Student: The target is the DUF3127 domain-containing protein from Bacteroidota: MAIEITGKLIKKLPLQSGSTPRGEWKKQEFIIETQENYPKKICMSVWGDDGISDIERHSEGDILKLSVNIESREYNQRWYTDVRAWRIEKLSGENTDNSPHYNSQPEHQNSSQISNSENYDSDSEIDDLPF

The starting antibody Fv, with heavy (HC) and light (LC) chains each numbered sequentially, is: VH: EVQLQESGPGLVKPSETLSLTCTVSGFSLRDYKVSWVRQPPGKGLEWLGVMRKGGTAKYNSVFKSRLTISKDNSKNQVSLKLSSVTAADTAVYYCARLADGEPYLDYWGQGTLVTVSS VL: DIVLTQSPDSLAVSLGERATINCRASESVEFPGWLSLHWFQQKPGQPPKLLIYRGSNRASGIPDRFSGSGSRTDFTLTISSLQAEDVAVYYCHQTLYLPRTFGGGTKVEIK

This is the structural model for those sequences.
């Protein structure tokens, strides 16, 4: 049974990528705001061309129902939790609020996006990593 | 209930095109990927390729020049075509679904035997 | 392509005894913190059935006598107490790199 979260798409963060010995991975993070009395923001991600295309078809302000895999990994004795969306549905009948939309520039786009390709084969042998 | 069912001719002549259809139910091809895997009689499993949610496929490079995978979301069908077949292409052909946002295969069809013989 | 080498090719084990199947990958099938190696069971006349995903996680409905372990290039499937219904061929499968590949299979029989 899938874990589902409903919320408003607040913004899409810049595309991230990196390299492995046999190819390049791609990930896009985005921010969902919950629709409760005291809304919370959740940073979610999609991986690979299919996932990125899926989130790209949606606009900021859309109300989405997302099916997610939630999983934590330990790195350097710290636990990091990822919320990975694998299915995104726009809810019919949902309205965008009349509130002004904040068009944030991604201040965290500091990952080197280009030159890293020289450290591995240019052929992409990696398909949609779940993580 | 998730189901996958392979169909197509059981006998194909050498040099012709093998053509199979995987009909799915219980899930949408817009949300899930489907792979084709084959198994020659008495031998192991060979991964052929995957149909992705967006409609493009990825292929095993050994077969890429002869292999086409396509889908029709509205008909719940994923198709396999393998051209210029030889006796080496005799196998049970399976279609299988990738799990919820995961890379591994959770549901398989029953498989269909295709024999390449004159 | 990532080559998965299973050993042994066949294995005969008495009922109730332990069966151990090894799978070695030609390159690591581990993304940091993530194992992309899975195990399937195939009984005669049936399609493969998922047993273990991502190294050590049992699929739904799989008895706890099945366990998976290992990392990077070396993986093991263990059946702690072989039952008659466990007679099958077992395959490892990697999904980190394209093409996705399978091991050659290990046939498990009752001694």
């Amino acid at each position: 049974m899938a874990i589902e979260i409903t919320g408003k798409l607040i913004k899409k963060l810049p595309l991230q990528s990196g390299s492995t010995p046999r190819g390049e991975w791609k990930k896009q993070e985005f921010i969902i705001e919950t629709q409760e009395n005291y809304p919370k923001k959740i940073c979610m991600s999609v991986w690979g061309d299919d996932g990125i295309s899926d989130i790209e078809r949606h606009s900021e302000g859309d109300i989405l129902k997302l099916s997610v895999n939630i999983e934590s990994r330990e790195y350097n004795q710290r636990w990091y939790t990822d919320v990975r969306a694998w299915r995104i549905e726009k809810l019919s009948g949902e309205n965008t609020d009349n509130s002004p939309h904040y068009n944030s520039q991604p201040e965290h786009q500091n990952s080197s996006q280009i030159s890293n390709s020289e450290n591995y084969d240019s052929d992409s042998e990696i398909d949609d990593l779940p993580f | 209930e998730v189901q996958l069912q392979e169909s197509g001719p059981g006998l194909v002549k050498p040099s012709e095109t093998l053509s199979l259809t995987c009909t799915v139910s219980g899930f949408s091809l817009r949300d899930y990927k489907v792979s084709w895997v084959r198994q020659p009689p008495g031998k192991g499993l060979e991964w052929l390729g995957v149909m992705r949610k967006g409609g493009t496929a990825k292929y095993n490079s050994v077969f890429k020049s002869r292999l086409t995978i396509s889908k029709d979301n509205s008909k719940n069908q994923v198709s396999l075509k393998l051209s210029s077949v030889t006796a080496a292409d005799t196998a049970v052909y399976y279609c299988a679904r990738l799990a919820d946002g995961e890379p591994y295969l959770d549901y398989w069809g029953q498989g269909t035997l295709v024999t390449v013989s004159s | 392509d990532i080559v998965l080498t299973q050993s042994p090719d066949s294995l005969a084990v008495s009922l109730g005894e332990r069966a151990t199947i090894n799978c070695r990958a030609s390159e690591s099938v581990e993304f940091p913190g993530w194992l992309s190696l899975h195990w399937f069971q195939q009984k005669p006349g049936q399609p493969p059935k998922l047993l273990i995903y991502r190294g050590s996680n049992r699929a739904s409905g799989i008895p706890d006598r099945f366990s998976g372990s290992g990392s990077r290039t070396d993986f093991t499937l263990t059946i702690s107490s072989l039952q008659a219904e466990d007679v099958a061929v077992y395959y490892c499968h990697q999904t980190l790199y394209l093409p996705r590949t399978f091991g050659g299979g290990t046939k498990v029989e009752i001694k």

Tutor: All structures and binding effects here are computed rather than measured, so they may be mistaken.

Student: What happens with HC Arg52Ser and LC Trp34Tyr?

Tutor: The pair scores far below the start. HC Arg52 originally forms a salt bridge with target Asp127, while LC Trp34 rests against target Glu71, Pro130 and Phe131. Serine removes the charge and tyrosine shrinks the ring, but the variant has no reliable placement to show which matters.

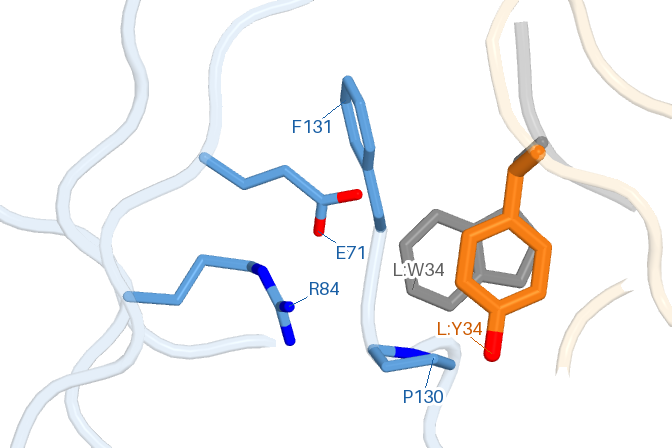
LC Trp34Tyr overlaid on the earlier pose, old side chain gray and new orange, with target Glu71, Arg84, Pro130 and Phe131 in blue. These views use one predicted model apiece and draw its polar contacts as dashes; the text follows the consensus of the predictions, so the two can differ.

Student: And HC Asp100Glu with LC Gly33Ala and Leu98Phe?

Tutor: The calculation strongly disfavors them. In the start, backbone hydrogen bonds join HC Asp100 to target Asn69 and LC Leu98 to target Glu125, and LC Gly33 grazes target Arg73. Every replacement is larger, so crowding is possible, though the new contacts are uncertain.

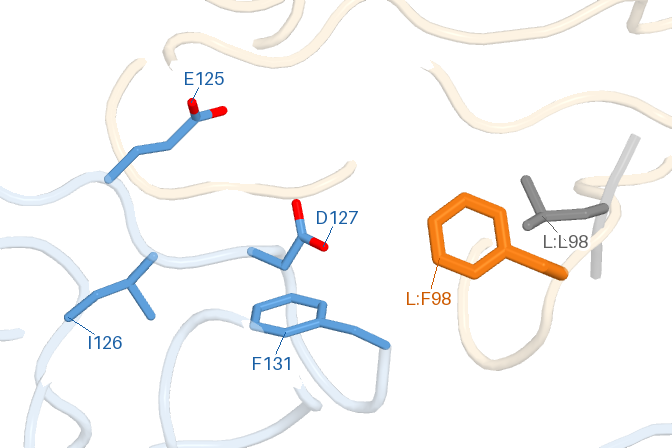
LC Leu98Phe with target Glu125, Ile126 and Asp127.

Student: What about HC Lys53Arg with LC Trp34Leu and Leu98His?

Tutor: By the model, binding is much less likely. HC Lys53 starts out hydrogen-bonded to target Asp50 and Trp86. Those bonds, the aromatic packing of LC Trp34 or the fit of LC Leu98 could suffer; no dependable structure emerges.

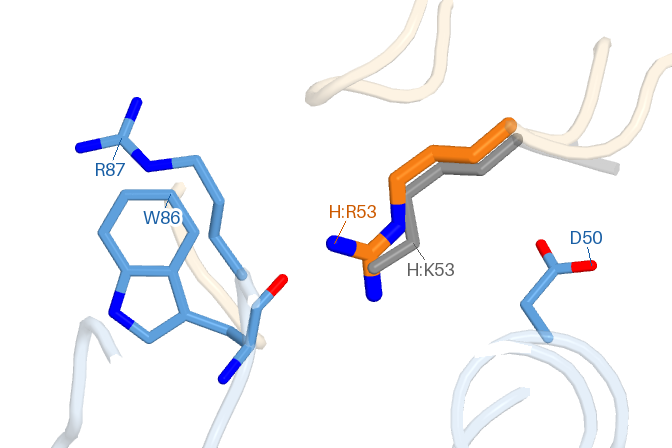
HC Lys53Arg overlaid on the earlier pose, near target Asp50, Trp86 and Arg87.

Student: Suppose HC Lys53Arg comes with LC Trp34Tyr?

Tutor: That also scores far below the start, which remains the working design. Both changes conserve chemistry while reshaping residues that touch the target, but without a credible pose neither can be singled out.

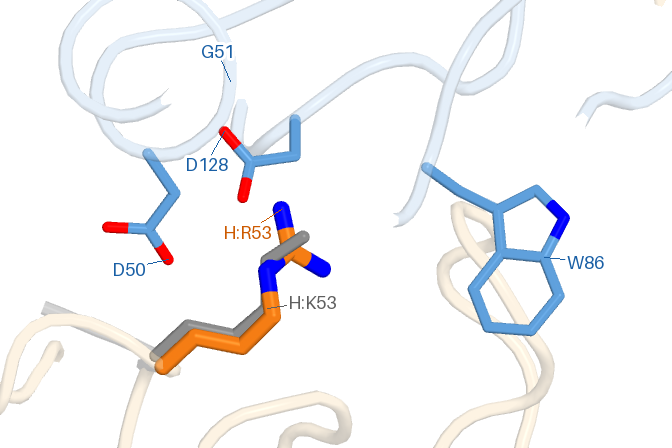
HC Lys53Arg overlaid on the earlier pose, near target Asp50, Gly51 and Trp86.

Student: And HC Lys53Arg with LC Pro32Phe?

Tutor: This step is favored and becomes the working design. The binder shifts, and HC Arg53 trades the lysine's hydrogen bonds for a salt bridge to Asp54 on a target helix. LC Phe32 keeps the backbone bond to target Arg73 and adds packing against target Tyr75. Either change could explain the gain.

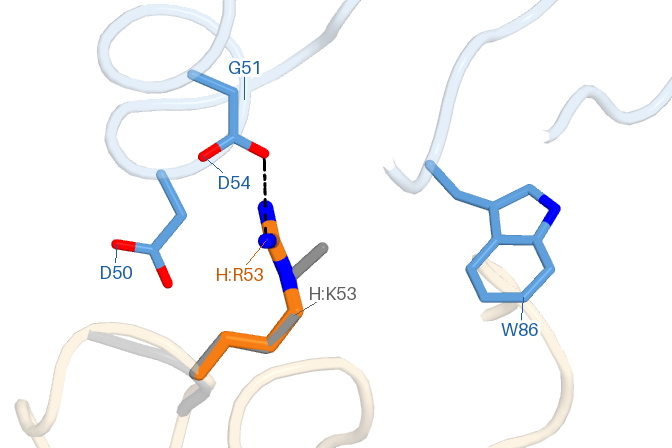
HC Lys53Arg, the old binder overlaid on the new pose, with target Asp50, Asp54 and Trp86.

Student: How do HC Tyr32Arg, LC Glu27Ile and LC Ser36Thr fare?

Tutor: They score far below the working design, with no trustworthy pose. Beforehand, HC Tyr32 lies against target Trp86, LC Glu27 pairs with target Arg22, and LC Ser36 brushes target Phe131. Losing the ring or the charge pair may be costly.

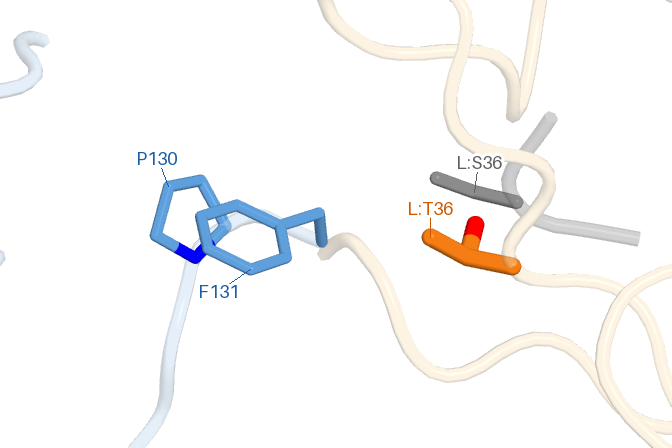
LC Ser36Thr with target Pro130 and Phe131.

Student: What of HC Gly55Ser, Glu102Val and Pro103Ile?

Tutor: They are heavily disfavored, and their placement is unresolved. HC Gly55 has no lasting contact to lose, but HC Pro103 meets target Phe131, and HC Glu102 bonds to target Asn69 and Arg84. Valine cannot supply those polar interactions, which may contribute.

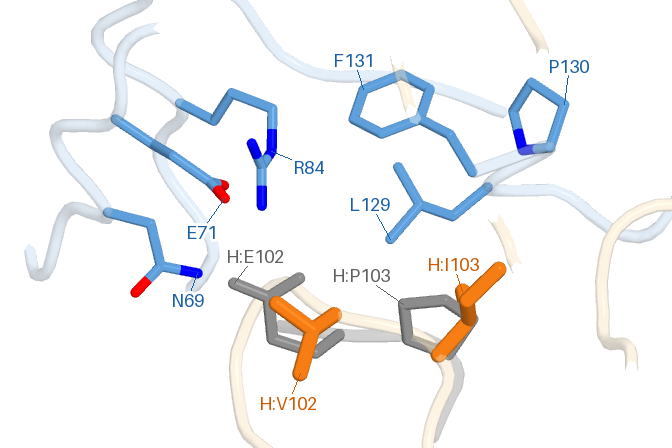
HC Pro103Ile and Glu102Val overlaid on the earlier pose, with target Asn69, Arg84 and Phe131.

Student: And HC Arg53Tyr, Gly55Asp and Gly101Ser?

Tutor: The model finds this variant far less likely to bind and cannot place it reliably. Tyrosine forfeits the salt bridge to target Asp54, aspartate adds negative charge near an acidic region, and serine may crowd the spot where HC Gly101 skims target Arg84 and Trp86.

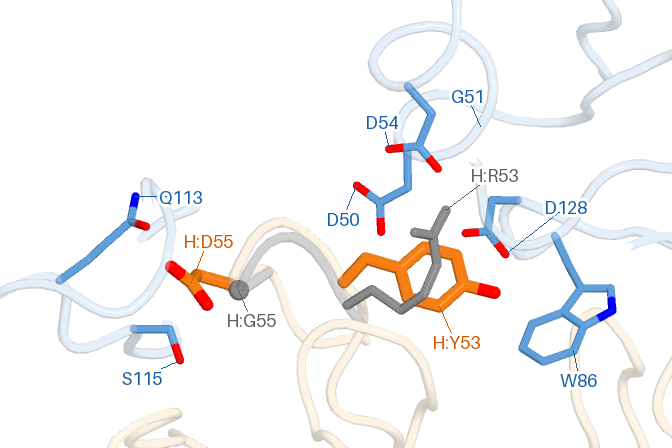
HC Arg53Tyr and Gly55Asp overlaid on the earlier pose, with target Asp50, Asp54 and Trp86.

Student: What do HC Pro103Asn and LC Ser36Asn do?

Tutor: They score below the working design. The pose moves, and both positions lose touch with target Phe131, as does LC Trp34. LC Tyr97 picks up that ring, apparently without compensating.

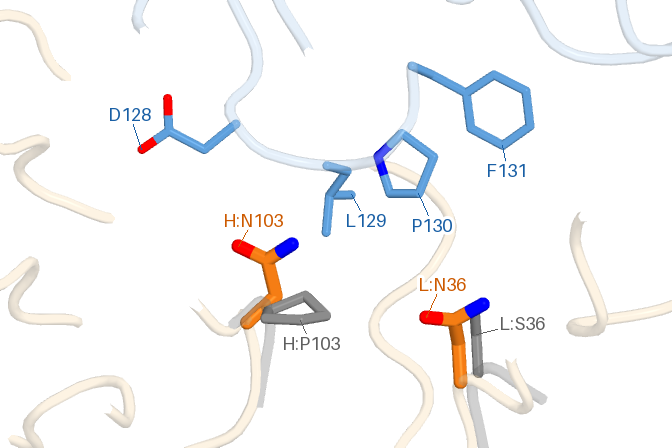
HC Pro103Asn and LC Ser36Asn with target Leu129, Pro130 and Phe131.

Student: How about HC Leu98Gly and Asp100Asn with LC Ser36Gln?

Tutor: The calculation favors this step, and all three changes carry forward. LC Gln36 packs against target Pro130, where the shorter serine only brushed target Phe131, and LC Trp34 gains contact with target Arg84. HC Asn100 keeps the aspartate's contacts, while HC position 98 has no steady partner before or after. Better packing around the target's tail may help, but no change is isolated.

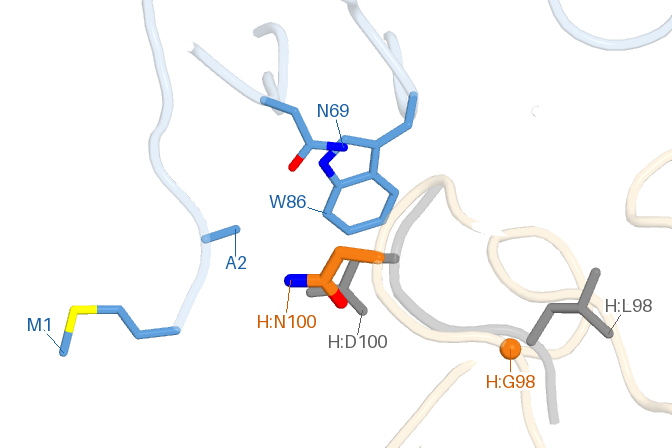
HC Asp100Asn and Leu98Gly with target Asn69 and Trp86.

Student: And HC Pro103Leu with LC Trp34Phe and Leu96Tyr?

Tutor: They score far below the new working design, leaving no convincing pose. HC Pro103 and LC Leu96 ordinarily sit against target Pro130 and Leu129, where larger groups may not fit. Phenylalanine also lacks the donor that lets LC Trp34 hydrogen-bond to target Glu71.

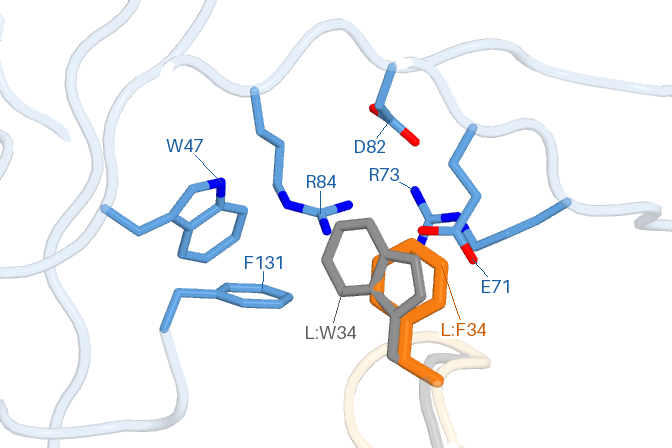
LC Trp34Phe overlaid on the earlier pose, with target Trp47, Glu71 and Asp82.

Student: What about HC Asn100Asp with LC Trp34Tyr?

Tutor: It scores about level, so the working design stays. HC Asp100 keeps the same contacts. LC Tyr34 loses packing against target Trp47 and Arg84 but hydrogen-bonds to target Asp82 and the backbone of target Glu71, perhaps a fair exchange.

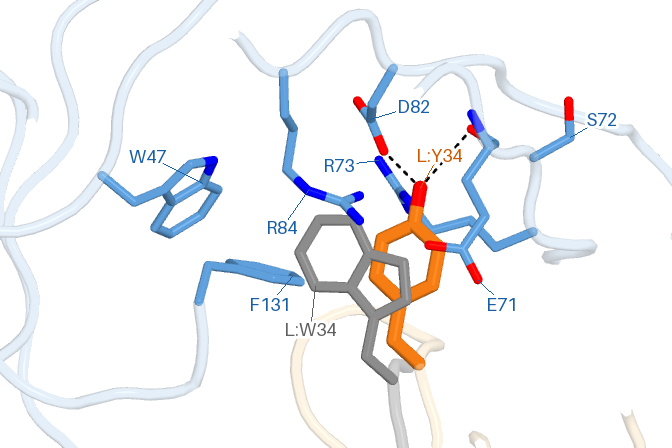
LC Trp34Tyr with target Trp47, Glu71, Asp82 and Arg84.

Student: And LC Trp34Tyr with HC Tyr32His and Pro103Asn?

Tutor: The calculation has no real preference, and nothing is adopted. In a shifted pose, HC His32 nearly loses target Trp86, while HC Asn103 swaps packing against target Pro130 for hydrogen bonds to target Asp127, Leu129 and Phe131. LC Tyr34 again bonds to target Asp82. Gains and losses may cancel.

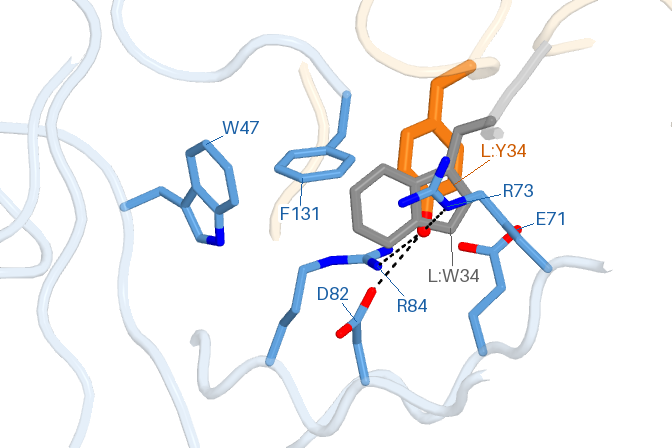
LC Trp34Tyr with target Arg73, Asp82 and Phe131.

Student: What if HC Tyr32His and Lys33Pro accompany LC Trp34Tyr?

Tutor: Binding is about as likely, by the model, and the working design stands. HC His32 and LC Tyr34 behave as in the previous step. Proline drops the lysine's faint contacts, and as the binder shifts, HC Arg52 gains a salt bridge to target Asp127.

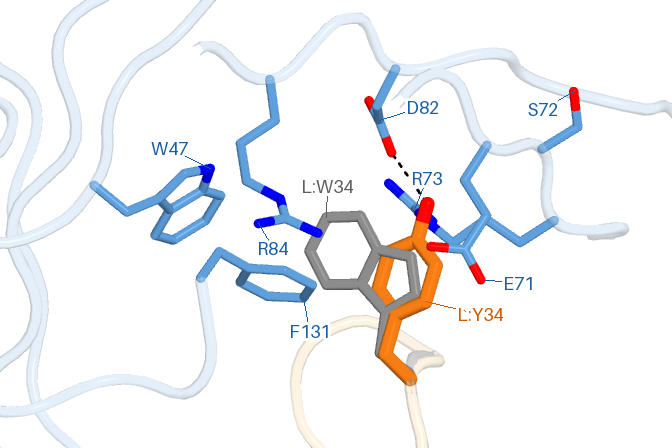
LC Trp34Tyr with target Glu71, Arg73 and Asp82.

Student: How do LC Glu27Trp and Gln36Asn compare?

Tutor: They are disfavored. LC Trp27 lies against target Pro21 and Arg22 but gives up the salt bridge to the latter, and the shorter LC Asn36 hardly reaches target Pro130. Either loss could matter.

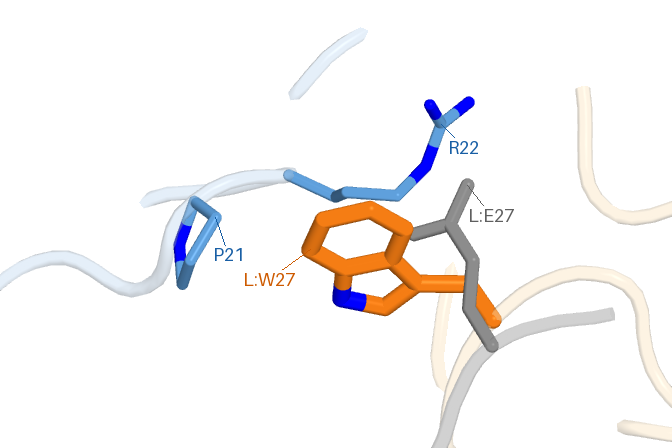
LC Glu27Trp with target Pro21 and Arg22.

Student: And HC Lys58Tyr with LC Gln36Arg?

Tutor: This pair scores far below the working design. It removes a positive charge that skirts target Asp127 and puts a bulky, charged group where glutamine meets target Pro130. With no reliable structure, both are only possible causes.

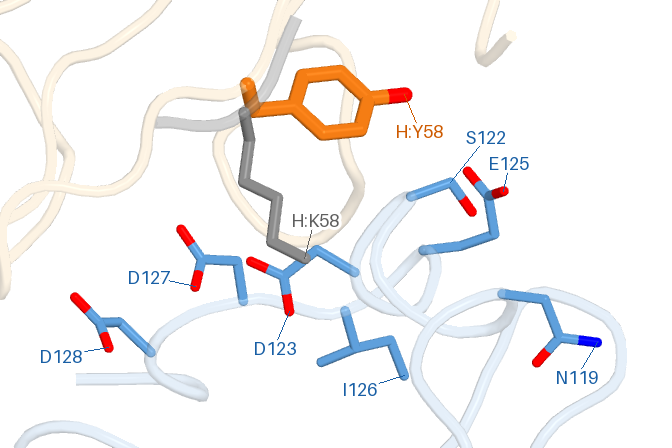
HC Lys58Tyr with target Ile126, Asp127 and Asp128.

Student: Which design comes out best overall?

Tutor: The one carrying HC Lys53Arg, Leu98Gly and Asp100Asn with LC Pro32Phe and Ser36Gln. It scores far above the start, with a confidently predicted interface: VH: EVQLQESGPGLVKPSETLSLTCTVSGFSLRDYKVSWVRQPPGKGLEWLGVMRRGGTAKYNSVFKSRLTISKDNSKNQVSLKLSSVTAADTAVYYCARGANGEPYLDYWGQGTLVTVSS VL: DIVLTQSPDSLAVSLGERATINCRASESVEFFGWLQLHWFQQKPGQPPKLLIYRGSNRASGIPDRFSGSGSRTDFTLTISSLQAEDVAVYYCHQTLYLPRTFGGGTKVEIK

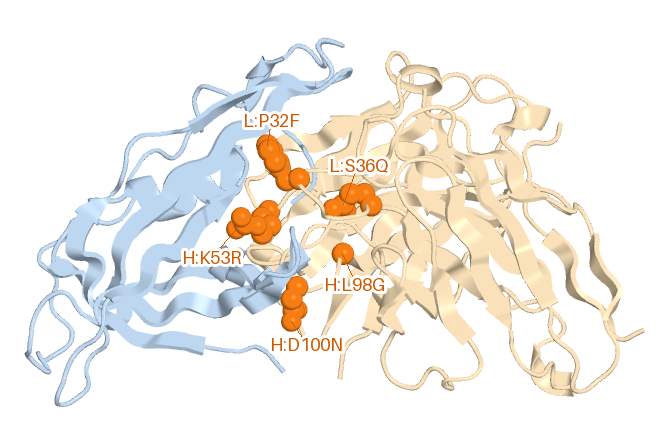
The final complex, target pale blue and binder pale orange, with side chains that differ from the start as orange spheres.

Student: So what does this target want from a binder?

Tutor: The predictions favor complementary charges: HC Arg52 and Arg53 facing target Asp128 and Asp54, and HC Asp31, HC Glu102 and LC Glu27 facing target Arg87, Arg84 and Arg22.

They also favor aromatic rings at LC 31, 32 and 34, covering the target's strands around Trp25 and Trp47, and glutamine at LC 36 reaching target Pro130. LC 34 seems to suit a ring that donates a hydrogen bond, though tyrosine is tolerated only in the later designs. HC 100 accepts aspartate or asparagine, and HC 32 and 33 allow some variation.

Combinations that remove those salt bridges, or put larger nonpolar groups at HC 103 beside the target's tail, are disfavored. Because the changes come in groups, each preference remains an inference.